# A nanobody against a Halomonas RelE/StbE toxin

The target is a type II toxin-antitoxin mRNA interferase toxin of the RelE/StbE family, from Halomonas.

Target sequence: MTDQNNSDQTDAAKSQARKIKIDREALKEWRALPDQVRQRFKKKLEEALNNQSPTGKELRGYPGFYRLKMKRPNYRLVYRWLEDGRIAIAVVIVESREKVYEKMKARIANRSDDDA

Starting nanobody, numbered sequentially along the chain: QVQLVESGGGLVQAGGSLRLSCAASGLAISTYTMGWFRQAPGKEREFVAAISSGGSTNYADSVKGRFTISRDNSKNTQYLQMNSLKPEDTAVYYCAATRVLGTRGPDLYFYWGQGTQVTVSS

Computed backbone of the complex, before any changes:
Amino acid sequence: MTDQNNSDQTDAAKSQARKIKIDREALKEWRALPDQVRQRFKKKLEEALNNQSPTGKELRGYPGFYRLKMKRPNYRLVYRWLEDGRIAIAVVIVESREKVYEKMKARIANRSDDDA
Amino acid sequence: QVQLVESGGGLVQAGGSLRLSCAASGLAISTYTMGWFRQAPGKEREFVAAISSGGSTNYADSVKGRFTISRDNSKNTQYLQMNSLKPEDTAVYYCAATRVLGTRGPDLYFYWGQGTQVTVSS
């Protein structure tokens, strides 16, 4: 059983947790968001980091990947909850659920952020 | 409720110095990257400096060597020491906070202060 209440962790290790990564492709989409949508995503991401618990729906077939959805307007954000407690934002789009999956698959296949 | 409040702005002669402060409430600055941005009239907000939660600092080329960012976690306050000021430094300076790694983009800073005016006369 993984225990997130590890009191032996240093402050430096805890500082690495609760951080956000965003890759180049997702950054372009983030910058294109209407300000209201961006602010709502910021709030949800901050809640997840403050609670040290992912929020949104975990994607079937992709453990550790979660989706946030906005209703008016209809936007989706997919992120990966990393084992060290960081968030890596993968896709931010207005498009259908299947298009989000297509972009996510392509980007994780080409990503080197965690492999390096 | 997060609040960032800047102080220490004002009018100063070229070549002079000024120290800005940003007091935070509703968040612990020790867990954030803290930043300073500035905006001159008719221009876009631009990155000035940032200090990571681990203490690493990063500066825009235009201020490197003249400005120093620092933080005092016990007072939950960050500072920007501005030396050798030039008229080009005239702007509203904004305190900002984020958990996004390695960013200079204002769109990736999550919390913002209301700004403090710095005016450098020639």
């Amino acid at each position: 059983m993984t225990d997130q209440n590890n009191s032996d962790q240093t402050d430096a290790a805890k500082s690495q947790a609760r951080k956000i990564k965003i890759d180049r492709e997702a950054l372009k989409e983030w910058r294109a968001l209407p300000d209201q949508v961006r602010q709502r995503f910021k709030k949800k991401l901050e809640e997840a980091l403050n609670n040290q618990s992912p929020t949104g729906k975990e994607l079937r077939g992709y453990p550790g990947f979660y989706r946030l959805k906005m209703k008016r307007p209809n936007y989706r954000l997919v992120y990966r909850w990393l084992e060290d407690g960081r968030i890596a934002i993968a896709v931010v789009i207005v498009e259908s659920r299947e298009k989000v999956y297509e972009k996510m698959k392509a980007r994780i296949a080409n990503r080197s952020d965690d492999d390096a | 409720q997060v609040q960032l409040v800047e102080s220490g702005g004002g009018l100063v002669q070229a070549g002079g110095s000024l120290r800005l402060s940003c007091a935070a409430s509703g968040l612990a600055i020790s867990t954030y990257t803290m930043g300073w941005f500035r905006q001159a009239p008719g221009k876009e907000r631009e990155f000035v400096a940032a200090i990571s939660s681990g203490g690493s600092t990063n500066y825009a080329d235009s201020v490197k060597g003249r400005f120093t960012i620092s933080r005092d976690n016990s007072k939950n306050t960050q500072y920007l020491q501005m030396n050798s000021l030039k008229p080009e430094d005239t702007a509203v300076y904004y305190c900002a906070a984020t958990r996004v790694l390695g960013t200079r983009g204002p769109d990736l800073y999550f919390y913002w202060g209301q700004g403090t005016q710095v005016t450098v006369s020639s």

Every structure and binding outcome here comes from computation rather than experiment.

## CDR3 and CDR2 against the target's helices and strand

Problem: Were the binder to carry D107G, how would it fare relative to the template, the best design so far?

Solution: Likely far worse. In CDR3, D107 forms a salt bridge with target R31, packs against it and makes a backbone hydrogen bond to target W30. The mutant has no reliable pose. Glycine removes the side chain and frees the backbone, either of which could unsettle the loop.

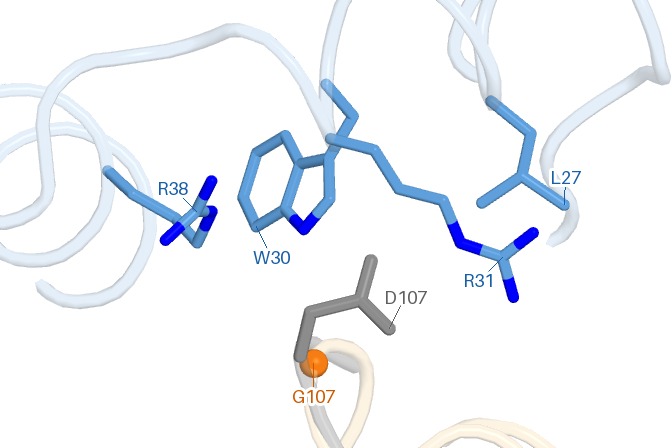
D107G overlaid on the template's pose near target W30, R31 and R38, with the old side chain gray, the new orange and target residues blue. Throughout, dashed lines are the polar contacts of just the one model drawn; the discussion ignores those that don't recur across predictions.

Problem: Is V100A likely to hurt the interaction with the target?

Solution: Yes, it is predicted to hurt. V100 in CDR3 rests on I20 of a target strand, which alanine hardly reaches, so the cost is probably lost hydrophobic contact. Binder D107 also shifts its packing from target R31 to R38.

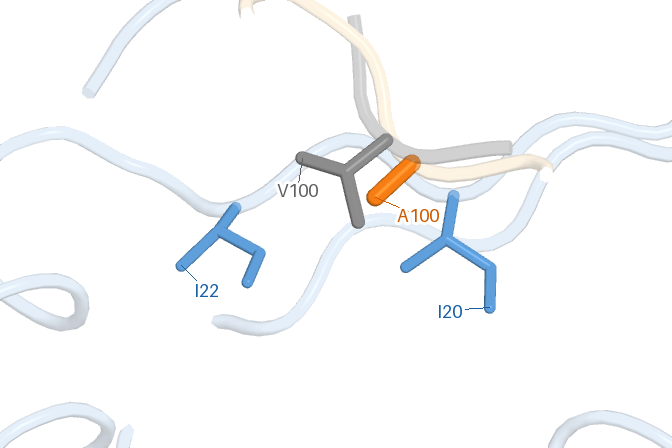
V100A beside target I20 and I22.

Problem: Does the S53A/R99K mutant outperform the template at binding?

Solution: No, it is predicted to underperform badly. S53 in CDR2 hydrogen-bonds to target K19. R99 in CDR3 bridges to target E46, hydrogen-bonds to N50, packs on R18 and L49, and pairs backbones with I20. No dependable pose remains. Alanine lacks the hydroxyl, and lysine keeps the charge without arginine's broad hydrogen-bonding head, but their effects cannot be separated.

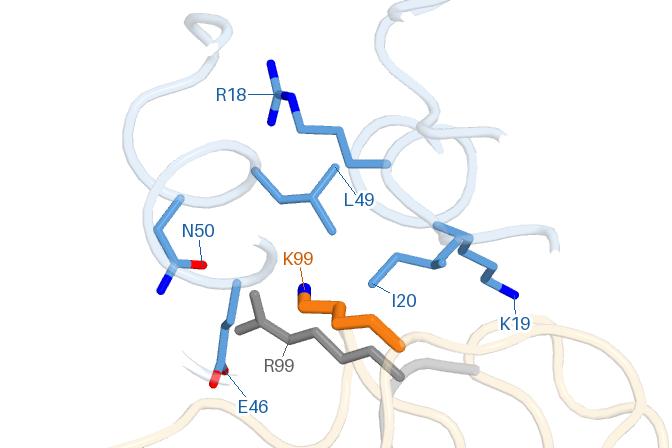
R99K among target R18, I20, E46, L49 and N50.

Problem: Would F110H help or hurt the interaction?

Solution: Hurt, and heavily, in the prediction. F110 in CDR3 lies against target I20 and the helix residues K42 and E46, whereas the mutant finds no convincing placement. Histidine's smaller, polar ring is probably a poor cover for I20 and the carbon stems of those charged residues.

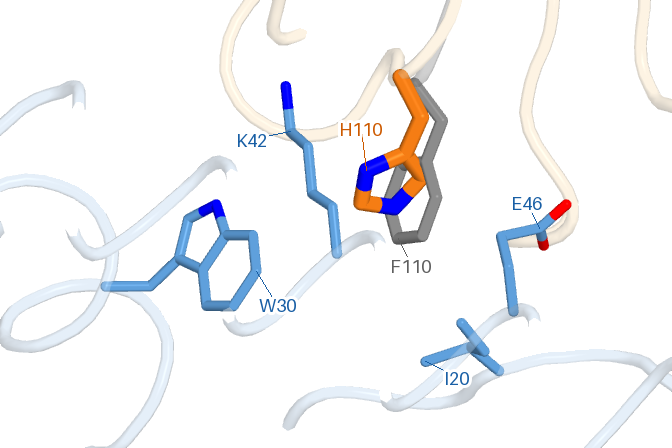
F110H overlaid on the template's pose near target I20, W30, K42 and E46.

Problem: Would the V100L mutant outcompete the template for the target?

Solution: No, it is expected to lose. Leucine still packs on target I20, and binder R99 gains contact there. However, binder T31 and D107 lose their backbone hydrogen bonds to target K19 and W30, and binder L108 leaves W30. With alanine also worse, the site seems to suit valine's size and shape. The template is still the starting design.

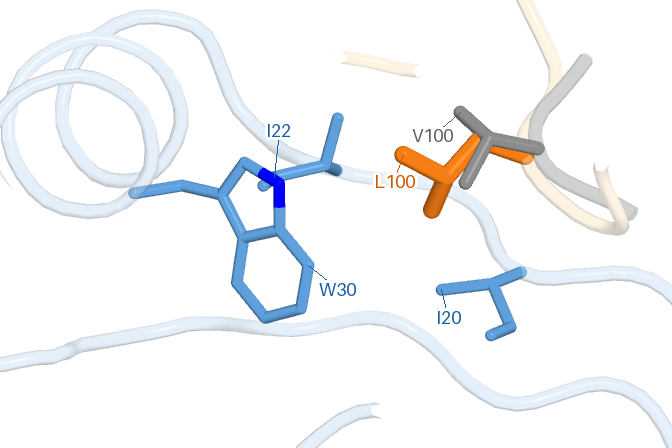
V100L beside target I20, I22 and W30.

## CDR1 and CDR3 at the target's charged residues

Problem: With T31D/D107E, how would the binder compare with the template?

Solution: Likely better. In CDR1, T31 makes a backbone hydrogen bond to target K19, while D31 instead forms a salt bridge with R18 in a target loop. The longer E107 keeps the contacts with target W30 and R31 and also packs on R38. Binder F110 adds contact with target L45. Both acids suit their basic neighbors, though neither can be credited alone. This mutant becomes the template.

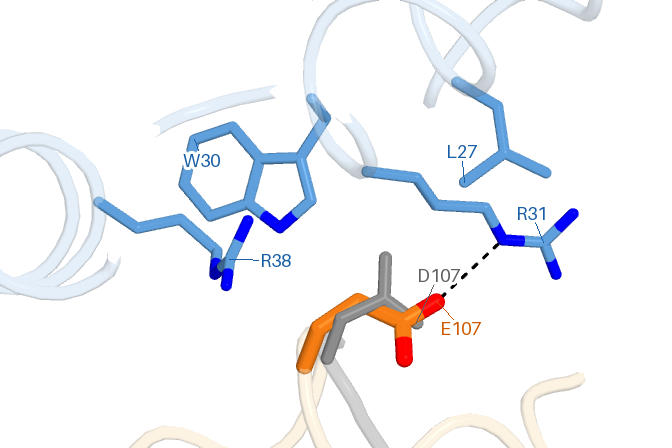
D107E near target L27, W30, R31 and R38.

Problem: Is Y32E/R99I likely to harm the interaction?

Solution: Yes, the predicted harm is severe, with no trustworthy pose. Y32 in CDR1 packs on target E46 and hydrogen-bonds to it. Glutamate would bring a like charge there, just as isoleucine removes R99's bonds to target E46 and N50. R99 sits close to the positive target R18 in this template, but any relief of that repulsion seems outweighed.

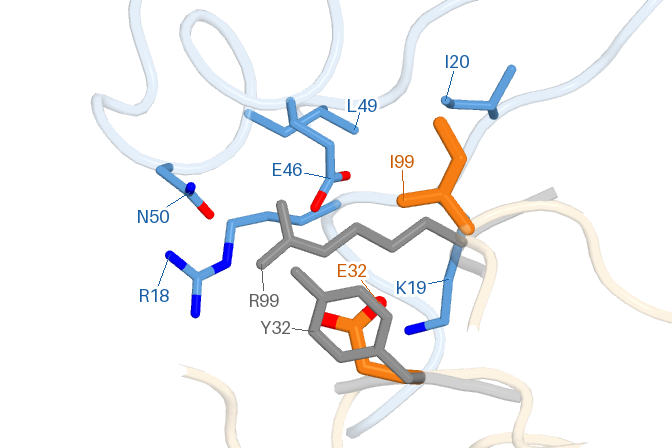
Y32E/R99I overlaid on the template's pose near target R18, I20, E46 and N50.

Problem: Does the Y32F/F110H mutant bind better than the template?

Solution: No, it is modelled as far worse and cannot be placed with confidence. Phenylalanine lacks the hydroxyl that Y32 offers target E46, and histidine replaces the ring covering target I20, K42, L45 and E46. F110H was already very damaging alone, so this says little about Y32F.

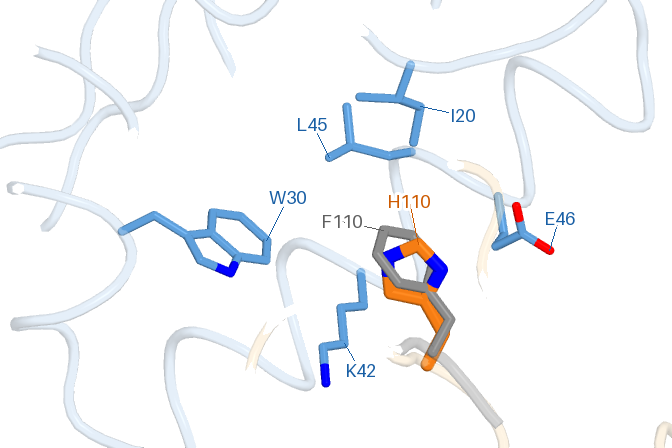
F110H overlaid on the template's pose near target I20, K42, L45 and E46.

Problem: Would G105E/E107D help or hurt binding?

Solution: Help, according to the prediction. G105 in CDR3 has no lasting contact, but E105 forms a salt bridge with target R31. The restored D107 bridges to target R38 instead of R31, and its backbone contacts now include K42 as well as W30. Binder D31 and L101 gain packing on target A17 and I87, respectively. Giving each arginine its own acid plausibly explains the gain, although neither mutation is tested alone. The template now carries D31, E105 and D107.

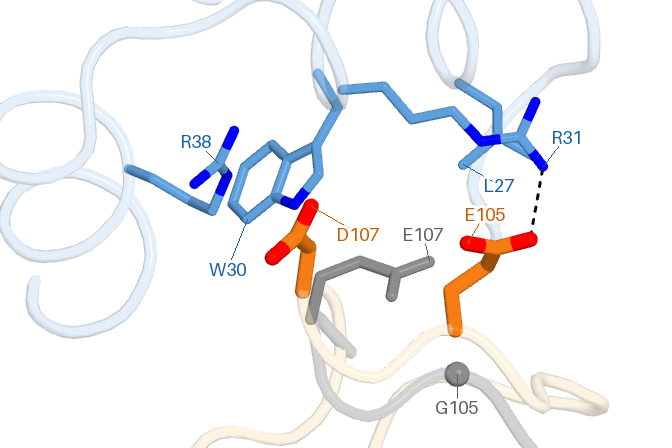
G105E/E107D near target W30, R31 and R38.

## The surface around target I20 and E46

Problem: Would R99Y/D107Q win the target away from the template?

Solution: No, it would plausibly lose by a wide margin, as no credible pose emerges. Tyrosine cannot reproduce R99's salt bridge with target E46 and may crowd the site. Glutamine gives up D107's bridge with target R38, but the pair does not show whether that matters.

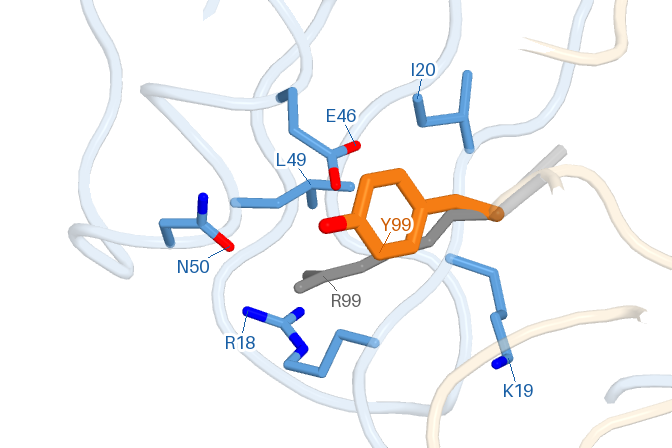
R99Y overlaid on the template's pose near target I20, E46, L49 and N50.

Problem: Were the binder to carry F110L, how would it fare?

Solution: Likely far worse than the template. F110 packs on target I20, K42 and E46, while leucine loses I20 and only grazes the other two. Taken with histidine, this suggests that the position needs a ring that is both broad and nonpolar.

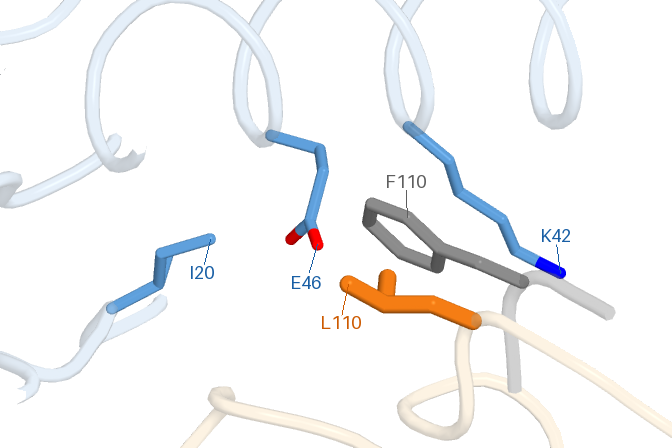
F110L beside target I20, K42 and E46.

Problem: Should R99D/L101F be expected to hurt the interaction?

Solution: Yes, greatly, and the modelled pose is unreliable. Aspartate puts a negative charge where R99 pairs with target E46. L101 in CDR3 bonds backbone to backbone with target I20 and packs on I87, where phenylalanine may be too bulky. The charge reversal is a likely culprit, but it is not isolated.

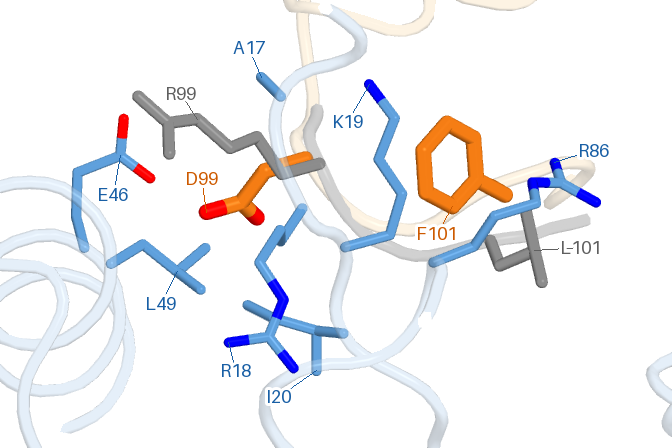
R99D/L101F overlaid on the template's pose near target K19, I20, E46 and R86.

Problem: Does R99E/L101M outperform the template?

Solution: No, it falls far short in the prediction, again without a settled pose. Glutamate is closer to R99 in length but would still repel target E46. Methionine is a mild, flexible replacement for L101, and its own effect stays unknown.

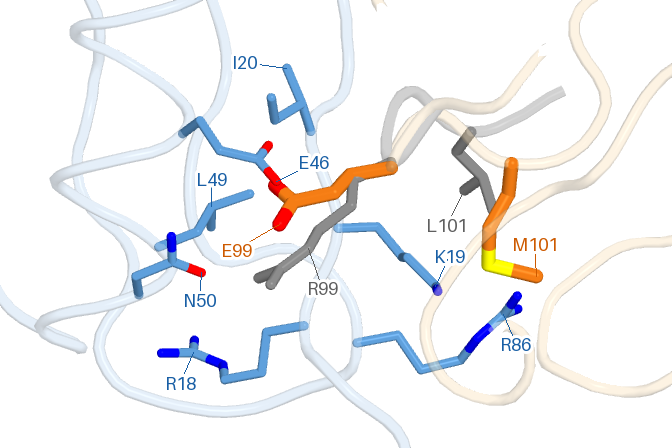
R99E/L101M overlaid on the template's pose near target K19, I20, E46 and R86.

Problem: Would Y32A/R99T aid or impair binding?

Solution: Impair it sharply, by the computed result. Binder Y32 and R99 both hold target E46, and their short replacements probably cannot reach it. The mutant has no well-defined position on the target.

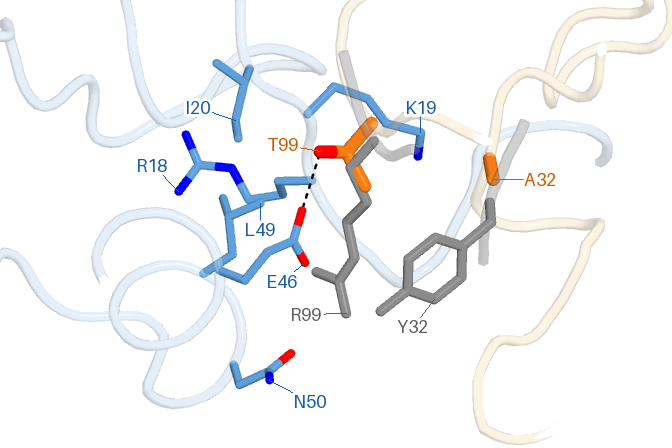
Y32A/R99T near target I20, E46, L49 and N50.

Problem: Would the Y32V/R99L mutant outcompete the template?

Solution: No, it is expected to lose heavily, and its pose is uncertain. Leucine might retain R99's packing on target L49, but neither new side chain can hydrogen-bond. Target E46 would lose two partners, which hydrophobic contact apparently cannot replace. The template is unchanged.

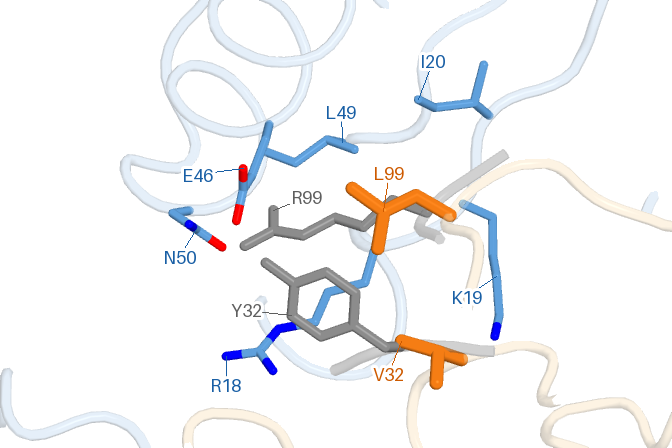
Y32V/R99L near target I20, E46, L49 and N50.

## CDR3 beside target W30 and R38

Problem: With D107T, how would the binder fare against the template?

Solution: Likely better. Threonine gives up the salt bridge with target R38 but keeps the packing there and the backbone hydrogen bonds to W30 and K42. It adds another hydrogen bond to W30, and binder R99 gains one to the backbone of target R18. With binder E105 already pairing with target R31, a compact polar side chain appears more useful here than a second acid. The mutation is kept.

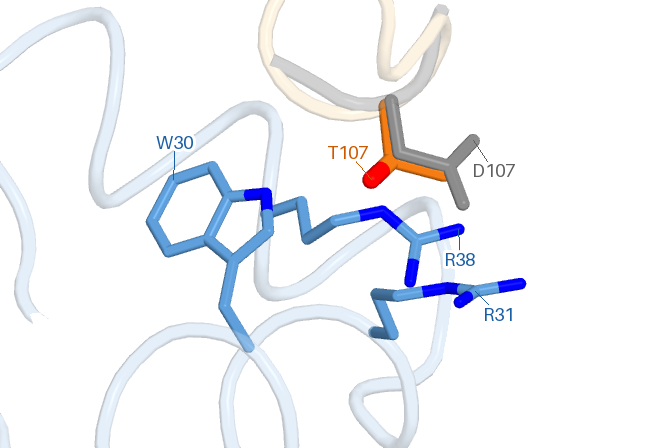
D107T beside target W30, R31 and R38.

## The whole interface

The best design overall carries T31D/G105E/D107T and is predicted to bind far better than the start, with a confidently modelled interface.

Final sequence: QVQLVESGGGLVQAGGSLRLSCAASGLAISDYTMGWFRQAPGKEREFVAAISSGGSTNYADSVKGRFTISRDNSKNTQYLQMNSLKPEDTAVYYCAATRVLGTREPTLYFYWGQGTQVTVSS

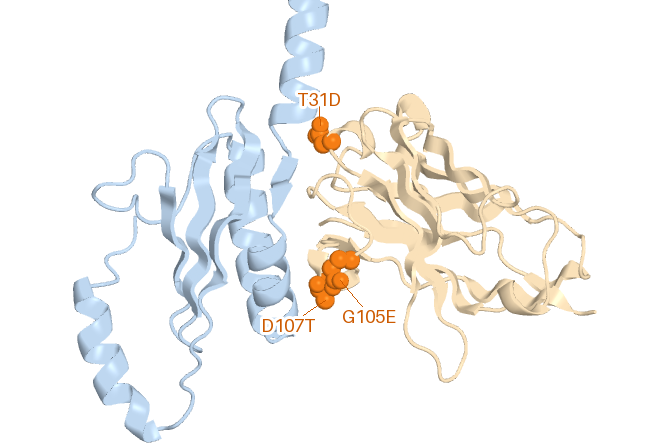
The final complex, with the target pale blue, the binder pale orange and side chains that differ from the start as orange spheres.

## What this target wants

The predictions favor a binder that surrounds target E46 with a positive charge and hydrogen-bond donors, supplied by R99, Y32 and Y111. R99 also reaches target N50 and, with L101, pairs with the backbone of I20. Every mutant lacking R99 fares far worse, though each carries a second mutation.

Target I20 calls for closely fitted nonpolar side chains: valine at binder position 100 and phenylalanine at 110. Binder L108 covers target I22, L27 and W30, but like Y111 it is never varied.

On the basic helix, the favored combination is an acid at binder 105 for target R31 and threonine at 107 for W30. Binder D31 is compatible with the gains, but its own value is unproven, and in the final model it makes a backbone hydrogen bond to target K19 rather than the bridge to R18.

The predictions argue against glycine at binder 107, alanine or leucine at 100, histidine or leucine at 110, and combinations that strip target E46 of its partners or face it with an acid.